Scientist: How does a small helical binder grip a surface that mixes greasy side chains with charged and polar ones? The site is on NAD(P)H-hydrate epimerase from a Lachnospiraceae bacterium.

The target sequence is: MEEYFSGNLSVPLSDCRSKCLGKKLICVAGVGNNGGDGACIAGIIKEKAIKNVETQLIVCGNLEKASWEFLYQLSVYKKLGGNVKFYKEEGDLRKEALSIDDKKSVIIVDALFGTGLAREVAGSFAALIAEMNELKSEGAVVVAVDVPSGINTDNGKVMGIAAFADATITFGYNKKGLITKTGKEYAGRVIVKDIGIPEEAYRKVMNA

The starting 68-residue minibinder is: MLTREELFEIFEDFMADVFKEAFELMEKSNLSDEDKEEIIKGMKSFYKRVGAFLEFLYFGDDDPSFFN

In silico complex, binder last:
Amino acid sequence: MEEYFSGNLSVPLSDCRSKCLGKKLICVAGVGNNGGDGACIAGIIKEKAIKNVETQLIVCGNLEKASWEFLYQLSVYKKLGGNVKFYKEEGDLRKEALSIDDKKSVIIVDALFGTGLAREVAGSFAALIAEMNELKSEGAVVVAVDVPSGINTDNGKVMGIAAFADATITFGYNKKGLITKTGKEYAGRVIVKDIGIPEEAYRKVMNA
Amino acid sequence: MLTREELFEIFEDFMADVFKEAFELMEKSNLSDEDKEEIIKGMKSFYKRVGAFLEFLYFGDDDPSFFN
Repeated sequence: MEEYFSGNLSVPLSDCRSKCLGKKLICVAGVGNNGGDGACIAGIIKEKAIKNVETQLIVCGNLEKASWEFLYQLSVYKKLGGNVKFYKEEGDLRKEALSIDDKKSVIIVDALFGTGLAREVAGSFAALIAEMNELKSEGAVVVAVDVPSGINTDNGKVMGIAAFADATITFGYNKKGLITKTGKEYAGRVIVKDIGIPEEAYRKVMNA
Repeated sequence: MLTREELFEIFEDFMADVFKEAFELMEKSNLSDEDKEEIIKGMKSFYKRVGAFLEFLYFGDDDPSFFN
């Protein structure tokens, strides 16, 4: 039964028969290092994508508080001619999916928040997560970078609101919050990539 | 149509450009050697995270993997 719920995600999204890669990839990025990962992924696909995959980067957050990694990757994406939208209000994400008739051809990369989320998600971030969840319910595929945005990695609690992901690619260790009942529900299929991150460096990121 | 080898080449070419500019900025900085070392660790982690995520998007959780 459990494998039945996650069985479809053992097949690569880009290699799922007729629509694994989709027609549009929308990267939803916060202004920290998680968003930097997302912006870089969008840049690679933009520059080197094999035909007919449109990219869109949607940025949410205060650029004055952005990490240098995020700002650098944002500048790279812009230099490639990538489309950037700064999220202001409900509808800003949905508008980018409107050009795609079959929502199953939309891939959303959730790069808003990684580890270290300390407070409840509110404001524009909450509105953006709600839009991601609405689009997922309509067929869009959501893949989370490290953790579904809004999930507390220590205990799996929903911090105000959280993104429902079809898959979560988590780095280093599987987070305690992702193995809880609630965490599993939001994370979809959790793929753990052991990339050799030292635990102390990881703890610093989690506590920032 | 995209093979794992082709994806790896695409990824490596892109990341080489990204890191070249980042290294140049770091070398012009007033950062201590210790701070530069931490940035390099971060760049290695970044490289592996982006690579692993991109590989999943194209191929899922198949073996072999270039990023484990």

Colleague: It has to cover the greasy parts without leaving polar groups unpartnered. All structures and outcomes here are model predictions, and experiments might show otherwise.

Scientist: Binder Val50, in the second helix, rests against target Cys40. Does V50A leave binding intact?

Colleague: No, it is predicted to impair binding severely. Alanine still reaches Cys40, but binder Phe14 loses target Cys40 and Leu80. The smaller side chain probably leaves a gap that unsettles its neighbours. The starting design stays.

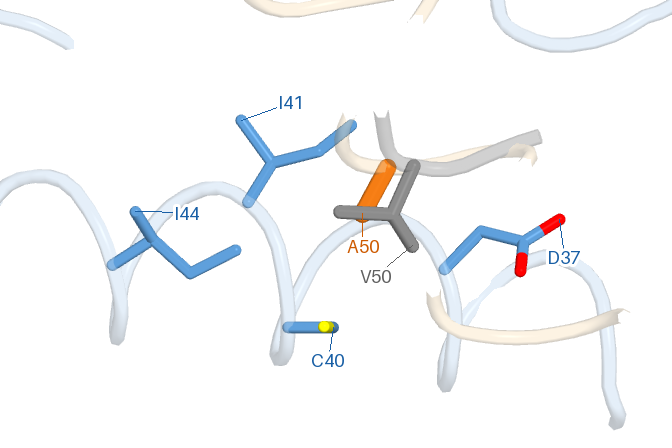
V50A near target Asp37, Cys40, Ile41 and Ile44, with the old side chain gray, the new one orange and target residues blue. Dashes in these pictures mark polar contacts in a single prediction; only those that persist from model to model count as bonds in the text.

Scientist: Binder Asp62 sits in a loop with no lasting target contact. Does the D62P variant hold on as well as before?

Colleague: Yes, just as well in the model. Proline makes no lasting contact either, so its rigidity seems tolerated here. It is not kept.

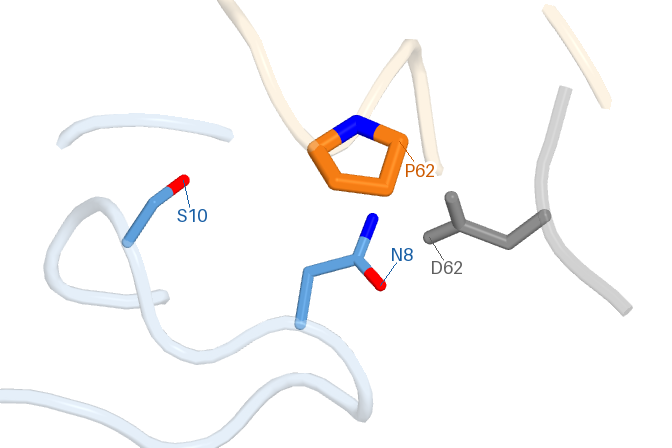
D62P near target Asn8 and Ser10, with the old binder laid onto the new pose.

Scientist: Phe59, in the binder's second helix, also lacks a steady partner. How does F59I compare with the best design so far?

Colleague: It probably underperforms by a wide margin and is dropped. Ile59 gains a backbone hydrogen bond to target Arg17, while binder Phe53 loses target Ala144. These contacts hardly explain so large a decline.

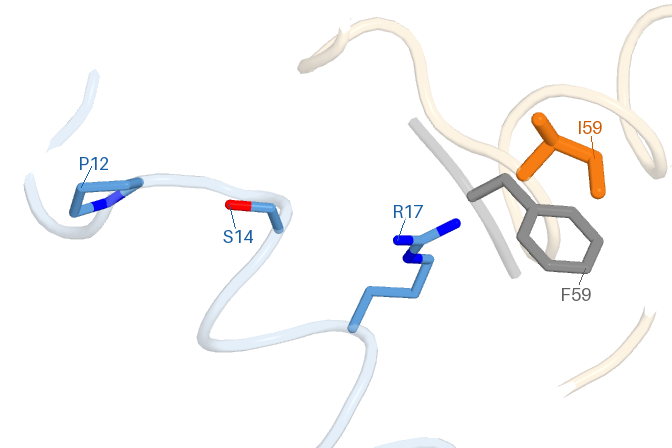
F59I near target Pro12, Ser14 and Arg17.

Scientist: Binder Ile10, in the first helix, lies against target Lys48. Does the substitution I10L leave binding intact?

Colleague: Yes, and it is predicted to improve it, so it is carried forward. Leucine keeps that contact, and binder Phe14 now reaches the same lysine. Leucine favors helices more than isoleucine does and may fit the lysine's hydrocarbon stem better.

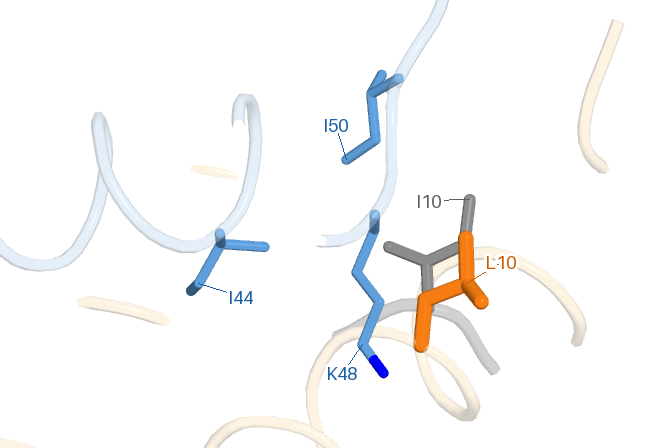
I10L near target Ile44, Lys48 and Ile50.

Scientist: Binder Phe23 touches target Met206, and binder Phe56 meets target Leu13, Val143, Ala167, Ile169 and Ile191. Does F23I/F56Y hold on as well?

Colleague: Yes, and even better by prediction, so both substitutions stay. Ile23 only grazes Met206, and Tyr56 keeps all of the old partners except Leu13. Binder Met26 also gains target Trp68. Tyrosine preserves a ring over the hydrophobic strands, but neither substitution can be credited alone.

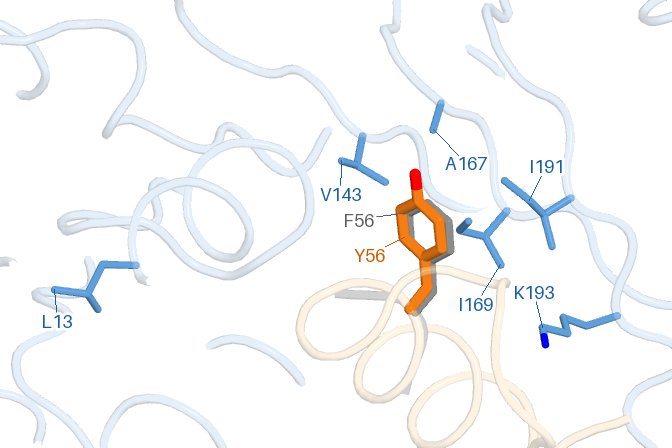
F56Y near target Leu13, Val143, Ala167, Ile169, Ile191 and Lys193.

Scientist: Binder Glu12 touches target Val205, while binder Arg49 forms a salt bridge with target Asp37 and leans on Phe171. How does E12D/R49N compare?

Colleague: It probably falls far short and is discarded. The binder shifts on the target, Asp12 meets Ala201 instead, and Asn49 keeps Phe171 but offers Asp37 only a hydrogen bond. Losing the charge pair may matter, though this trial cannot separate the substitutions.

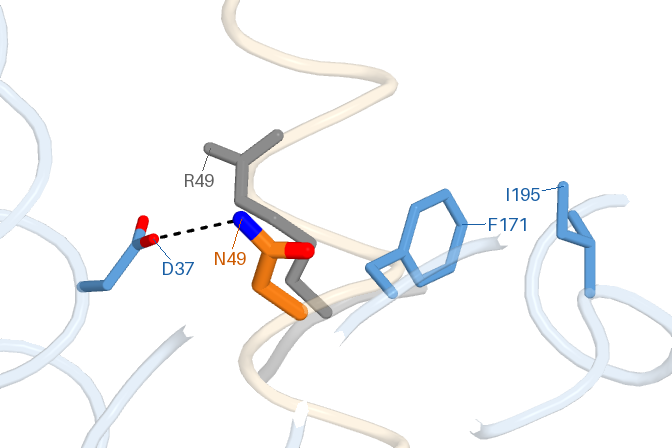
R49N near target Asp37, Phe171 and Ile195.

Scientist: Take binder Glu12 alone, still against target Val205. Does E12R leave binding intact?

Colleague: No, predicted binding suffers badly, so glutamate stays. Arginine only brushes Val205. The position may need glutamate's reach and charge together, since a positive side chain could be repelled by nearby target Lys204.

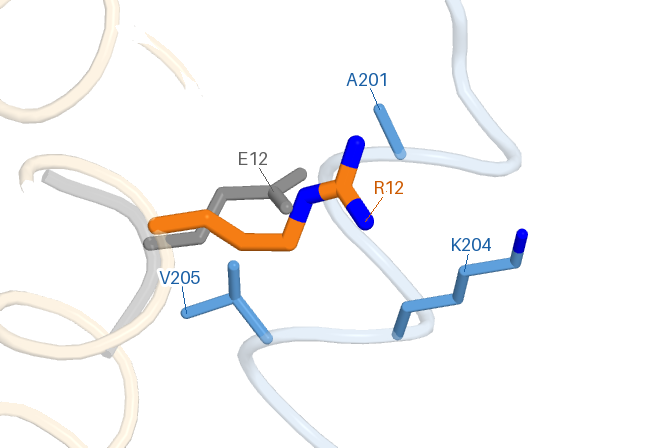
E12R near target Ala201, Lys204 and Val205.

Scientist: Binder Phe46, in the second helix, lies against target Asp37, Cys40 and Gln73. Does F46Q hold on as well as before?

Colleague: Yes, and even better in the model, making it the best design so far. Glutamine hydrogen-bonds to target Asp37, Gln73 and the backbone of Gly36. Its amide likely satisfies polar groups that a phenyl ring could only cover. Elsewhere, binder Asp13 gains a salt bridge to target Lys204.

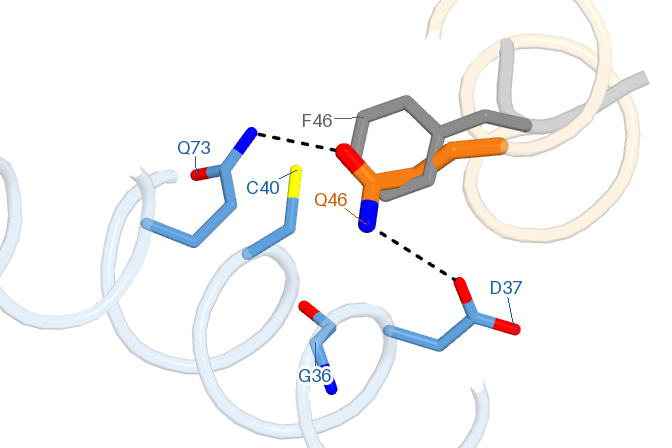
F46Q near target Gly36, Asp37, Cys40 and Gln73.

Scientist: Binder Ala22, in the first helix, nestles against target Trp68 and Tyr72, with a backbone hydrogen bond to the tyrosine. How does A22I compare?

Colleague: It probably underperforms, so alanine stays. Isoleucine touches both rings, but the backbone hydrogen bonds from binder positions 18 and 22 to Tyr72 disappear. Its branched bulk may hold the helix too far away.

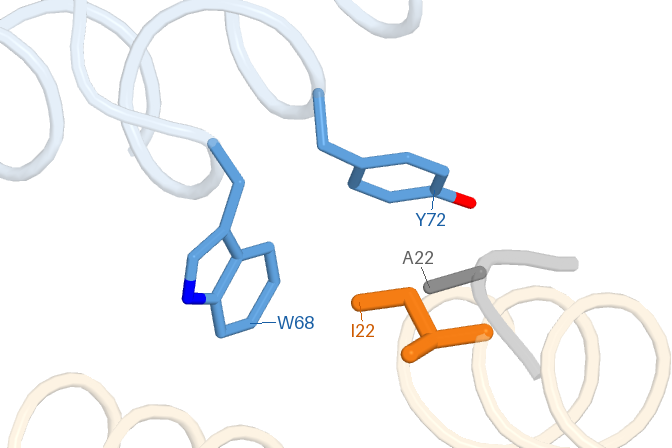
A22I near target Trp68 and Tyr72.

Scientist: Binder Gly42, in the second helix, just skims target Glu69. Does G42N leave binding intact?

Colleague: Yes, predicted binding is essentially untouched, and glycine stays. Asparagine hydrogen-bonds to Glu69, but binder Tyr47 loses its hydrogen bond to the backbone of target Ala201. Gains and losses may cancel.

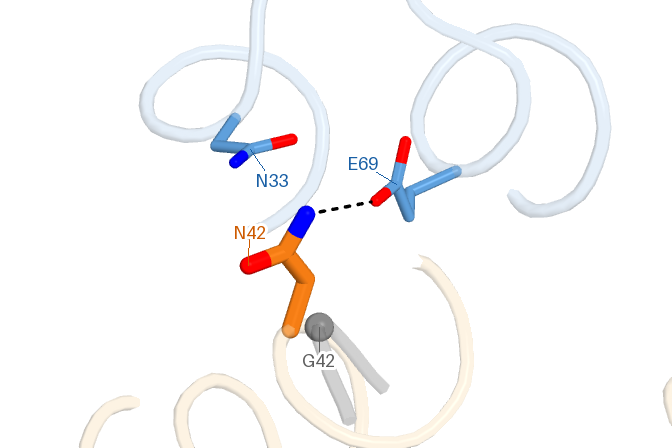
G42N near target Asn33 and Glu69.

Scientist: Binder Arg49 still pairs with target Asp37 and touches Phe171. With R49N alone, does the binder hold on as well?

Colleague: No, it is expected to hold on less well, so arginine stays. Asparagine hydrogen-bonds to Asp37 but loses the salt bridge and Phe171. Arginine's charge and length probably both help. The background has changed since E12D/R49N, so this cannot apportion that larger drop.

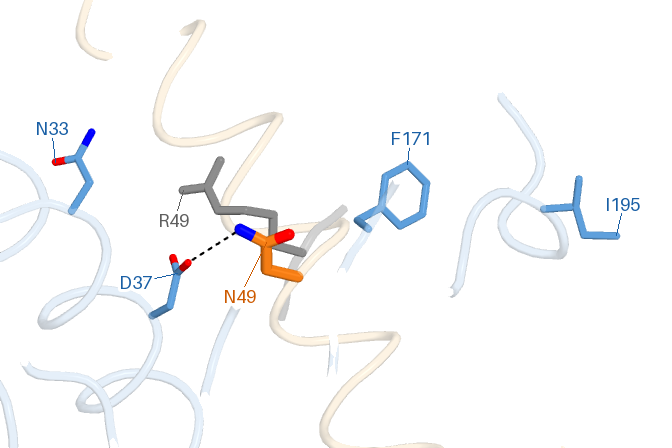
R49N near target Asn33, Asp37, Phe171 and Ile195.

Scientist: Binder Gln46 hydrogen-bonds to target Gly36, Asp37 and Gln73. How does Q46H compare with the best design so far?

Colleague: It probably underperforms and is set aside. Histidine bonds to target Asp37, Glu69 and Gln73 and touches Cys40, yet misses the Gly36 backbone, as phenylalanine did. A flexible amide seems to fit this spot better than either ring.

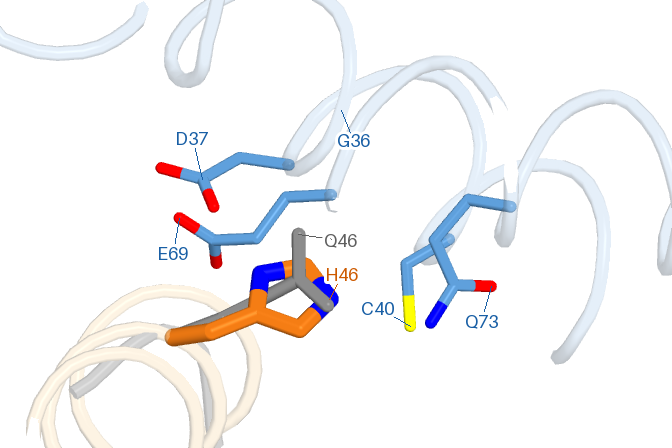
Q46H near target Gly36, Asp37, Cys40, Glu69 and Gln73.

Scientist: The binder's own Lys48, in the second helix, lies along target Ile195, Ile197 and Tyr202. Does K48E leave binding intact?

Colleague: Yes, it is essentially unchanged in the model, and lysine stays. Glutamate retains only Ile195. With uncharged partners here, the sign of the charge apparently matters little.

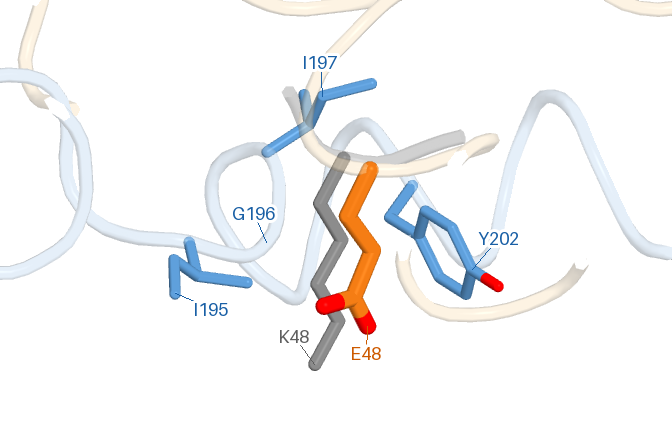
K48E near target Ile195, Gly196, Ile197 and Tyr202.

Scientist: Binder Val18, in the first helix, touches target Tyr72 and hydrogen-bonds to it through the backbone. Does V18I hold on as well?

Colleague: Yes, just as well by prediction, so valine stays. Isoleucine keeps both interactions and adds target Val76, but binder Ala22 loses its hydrogen bond to Tyr72, perhaps offsetting the gain.

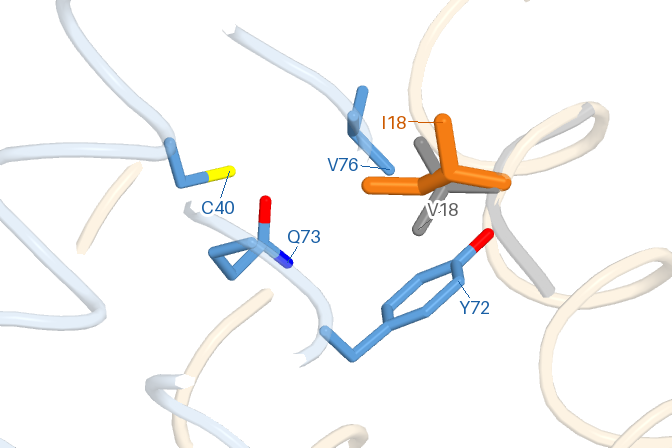
V18I near target Cys40, Tyr72, Gln73 and Val76.

Scientist: Binder Val18 and Met43 both lean on target Tyr72, from different helices. How does V18L/M43A compare?

Colleague: It probably underperforms badly, and neither substitution is kept. Leu18 has the same partners isoleucine had, while Ala43 has no steady target contact. Removing methionine's support for Tyr72 is a plausible cause, but leucine's different shape could also be responsible.

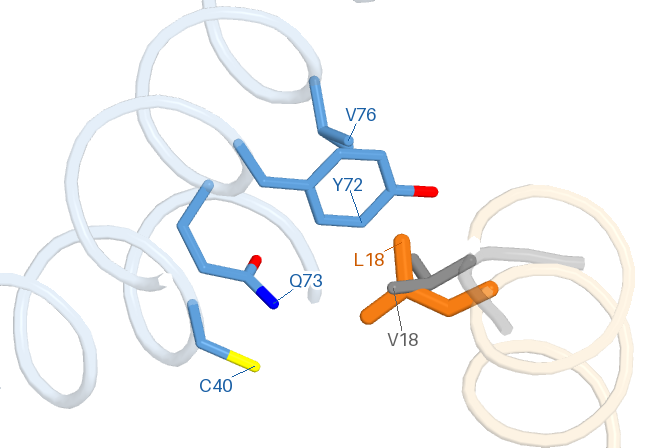
V18L near target Cys40, Tyr72, Gln73 and Val76.

Scientist: Binder Phe67, in the tail, has no lasting target contact. Does F67L leave binding intact?

Colleague: Yes, predicted binding is about the same, and phenylalanine stays. Leucine reaches target Arg189, but a contact from a presumably mobile tail may be worth little.

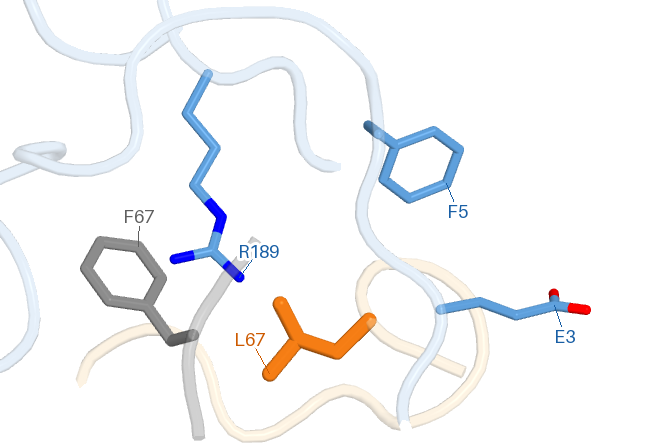
F67L near target Glu3, Phe5 and Arg189, with the old binder laid onto the new pose.

Scientist: Which design is best overall?

Colleague: The one carrying I10L/F23I/F46Q/F56Y. It is predicted to bind far better than the start, and its interface is modelled with confidence.

Its sequence is: MLTREELFELFEDFMADVFKEAIELMEKSNLSDEDKEEIIKGMKSQYKRVGAFLEYLYFGDDDPSFFN

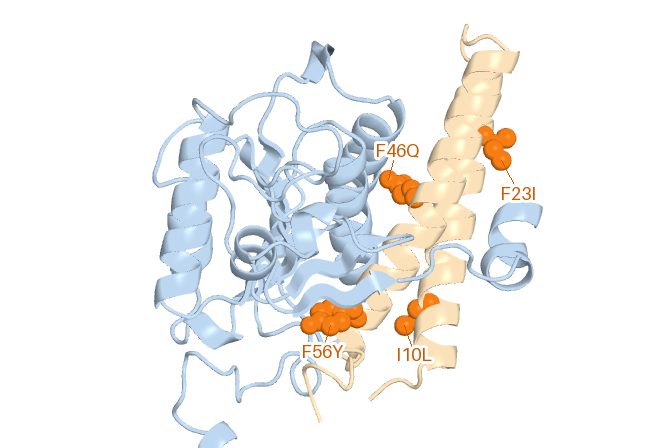
The whole final complex, with the target pale blue, the binder pale orange and the side chains that differ from the start as orange spheres.

Scientist: So what does this target want from a binder?

Colleague: The predictions favor hydrophobic cover with well-placed polar partners. Binder Leu10, Phe14 and Val50 cover the target helix running from Cys40 to Lys48, while Phe53 and Tyr56 lie over the strands bearing Val143 and Ile169, though Phe14 and Phe53 are never varied. Around target Trp68 and Tyr72, the favored arrangement is a small Ala22 with Val18 and Met43 alongside. Target Asp37 is best served by a flexible amide at binder position 46 and a long, positive arginine at 49, and glutamate suits position 12, near target Lys204.

The predictions argue against shrinking binder Val50, enlarging Ala22, putting a ring at 46, removing the charge at 49, reversing it at 12, or swapping Phe59 for isoleucine. Extra contacts alone, as at binder positions 42 and 67, bring no predicted gain.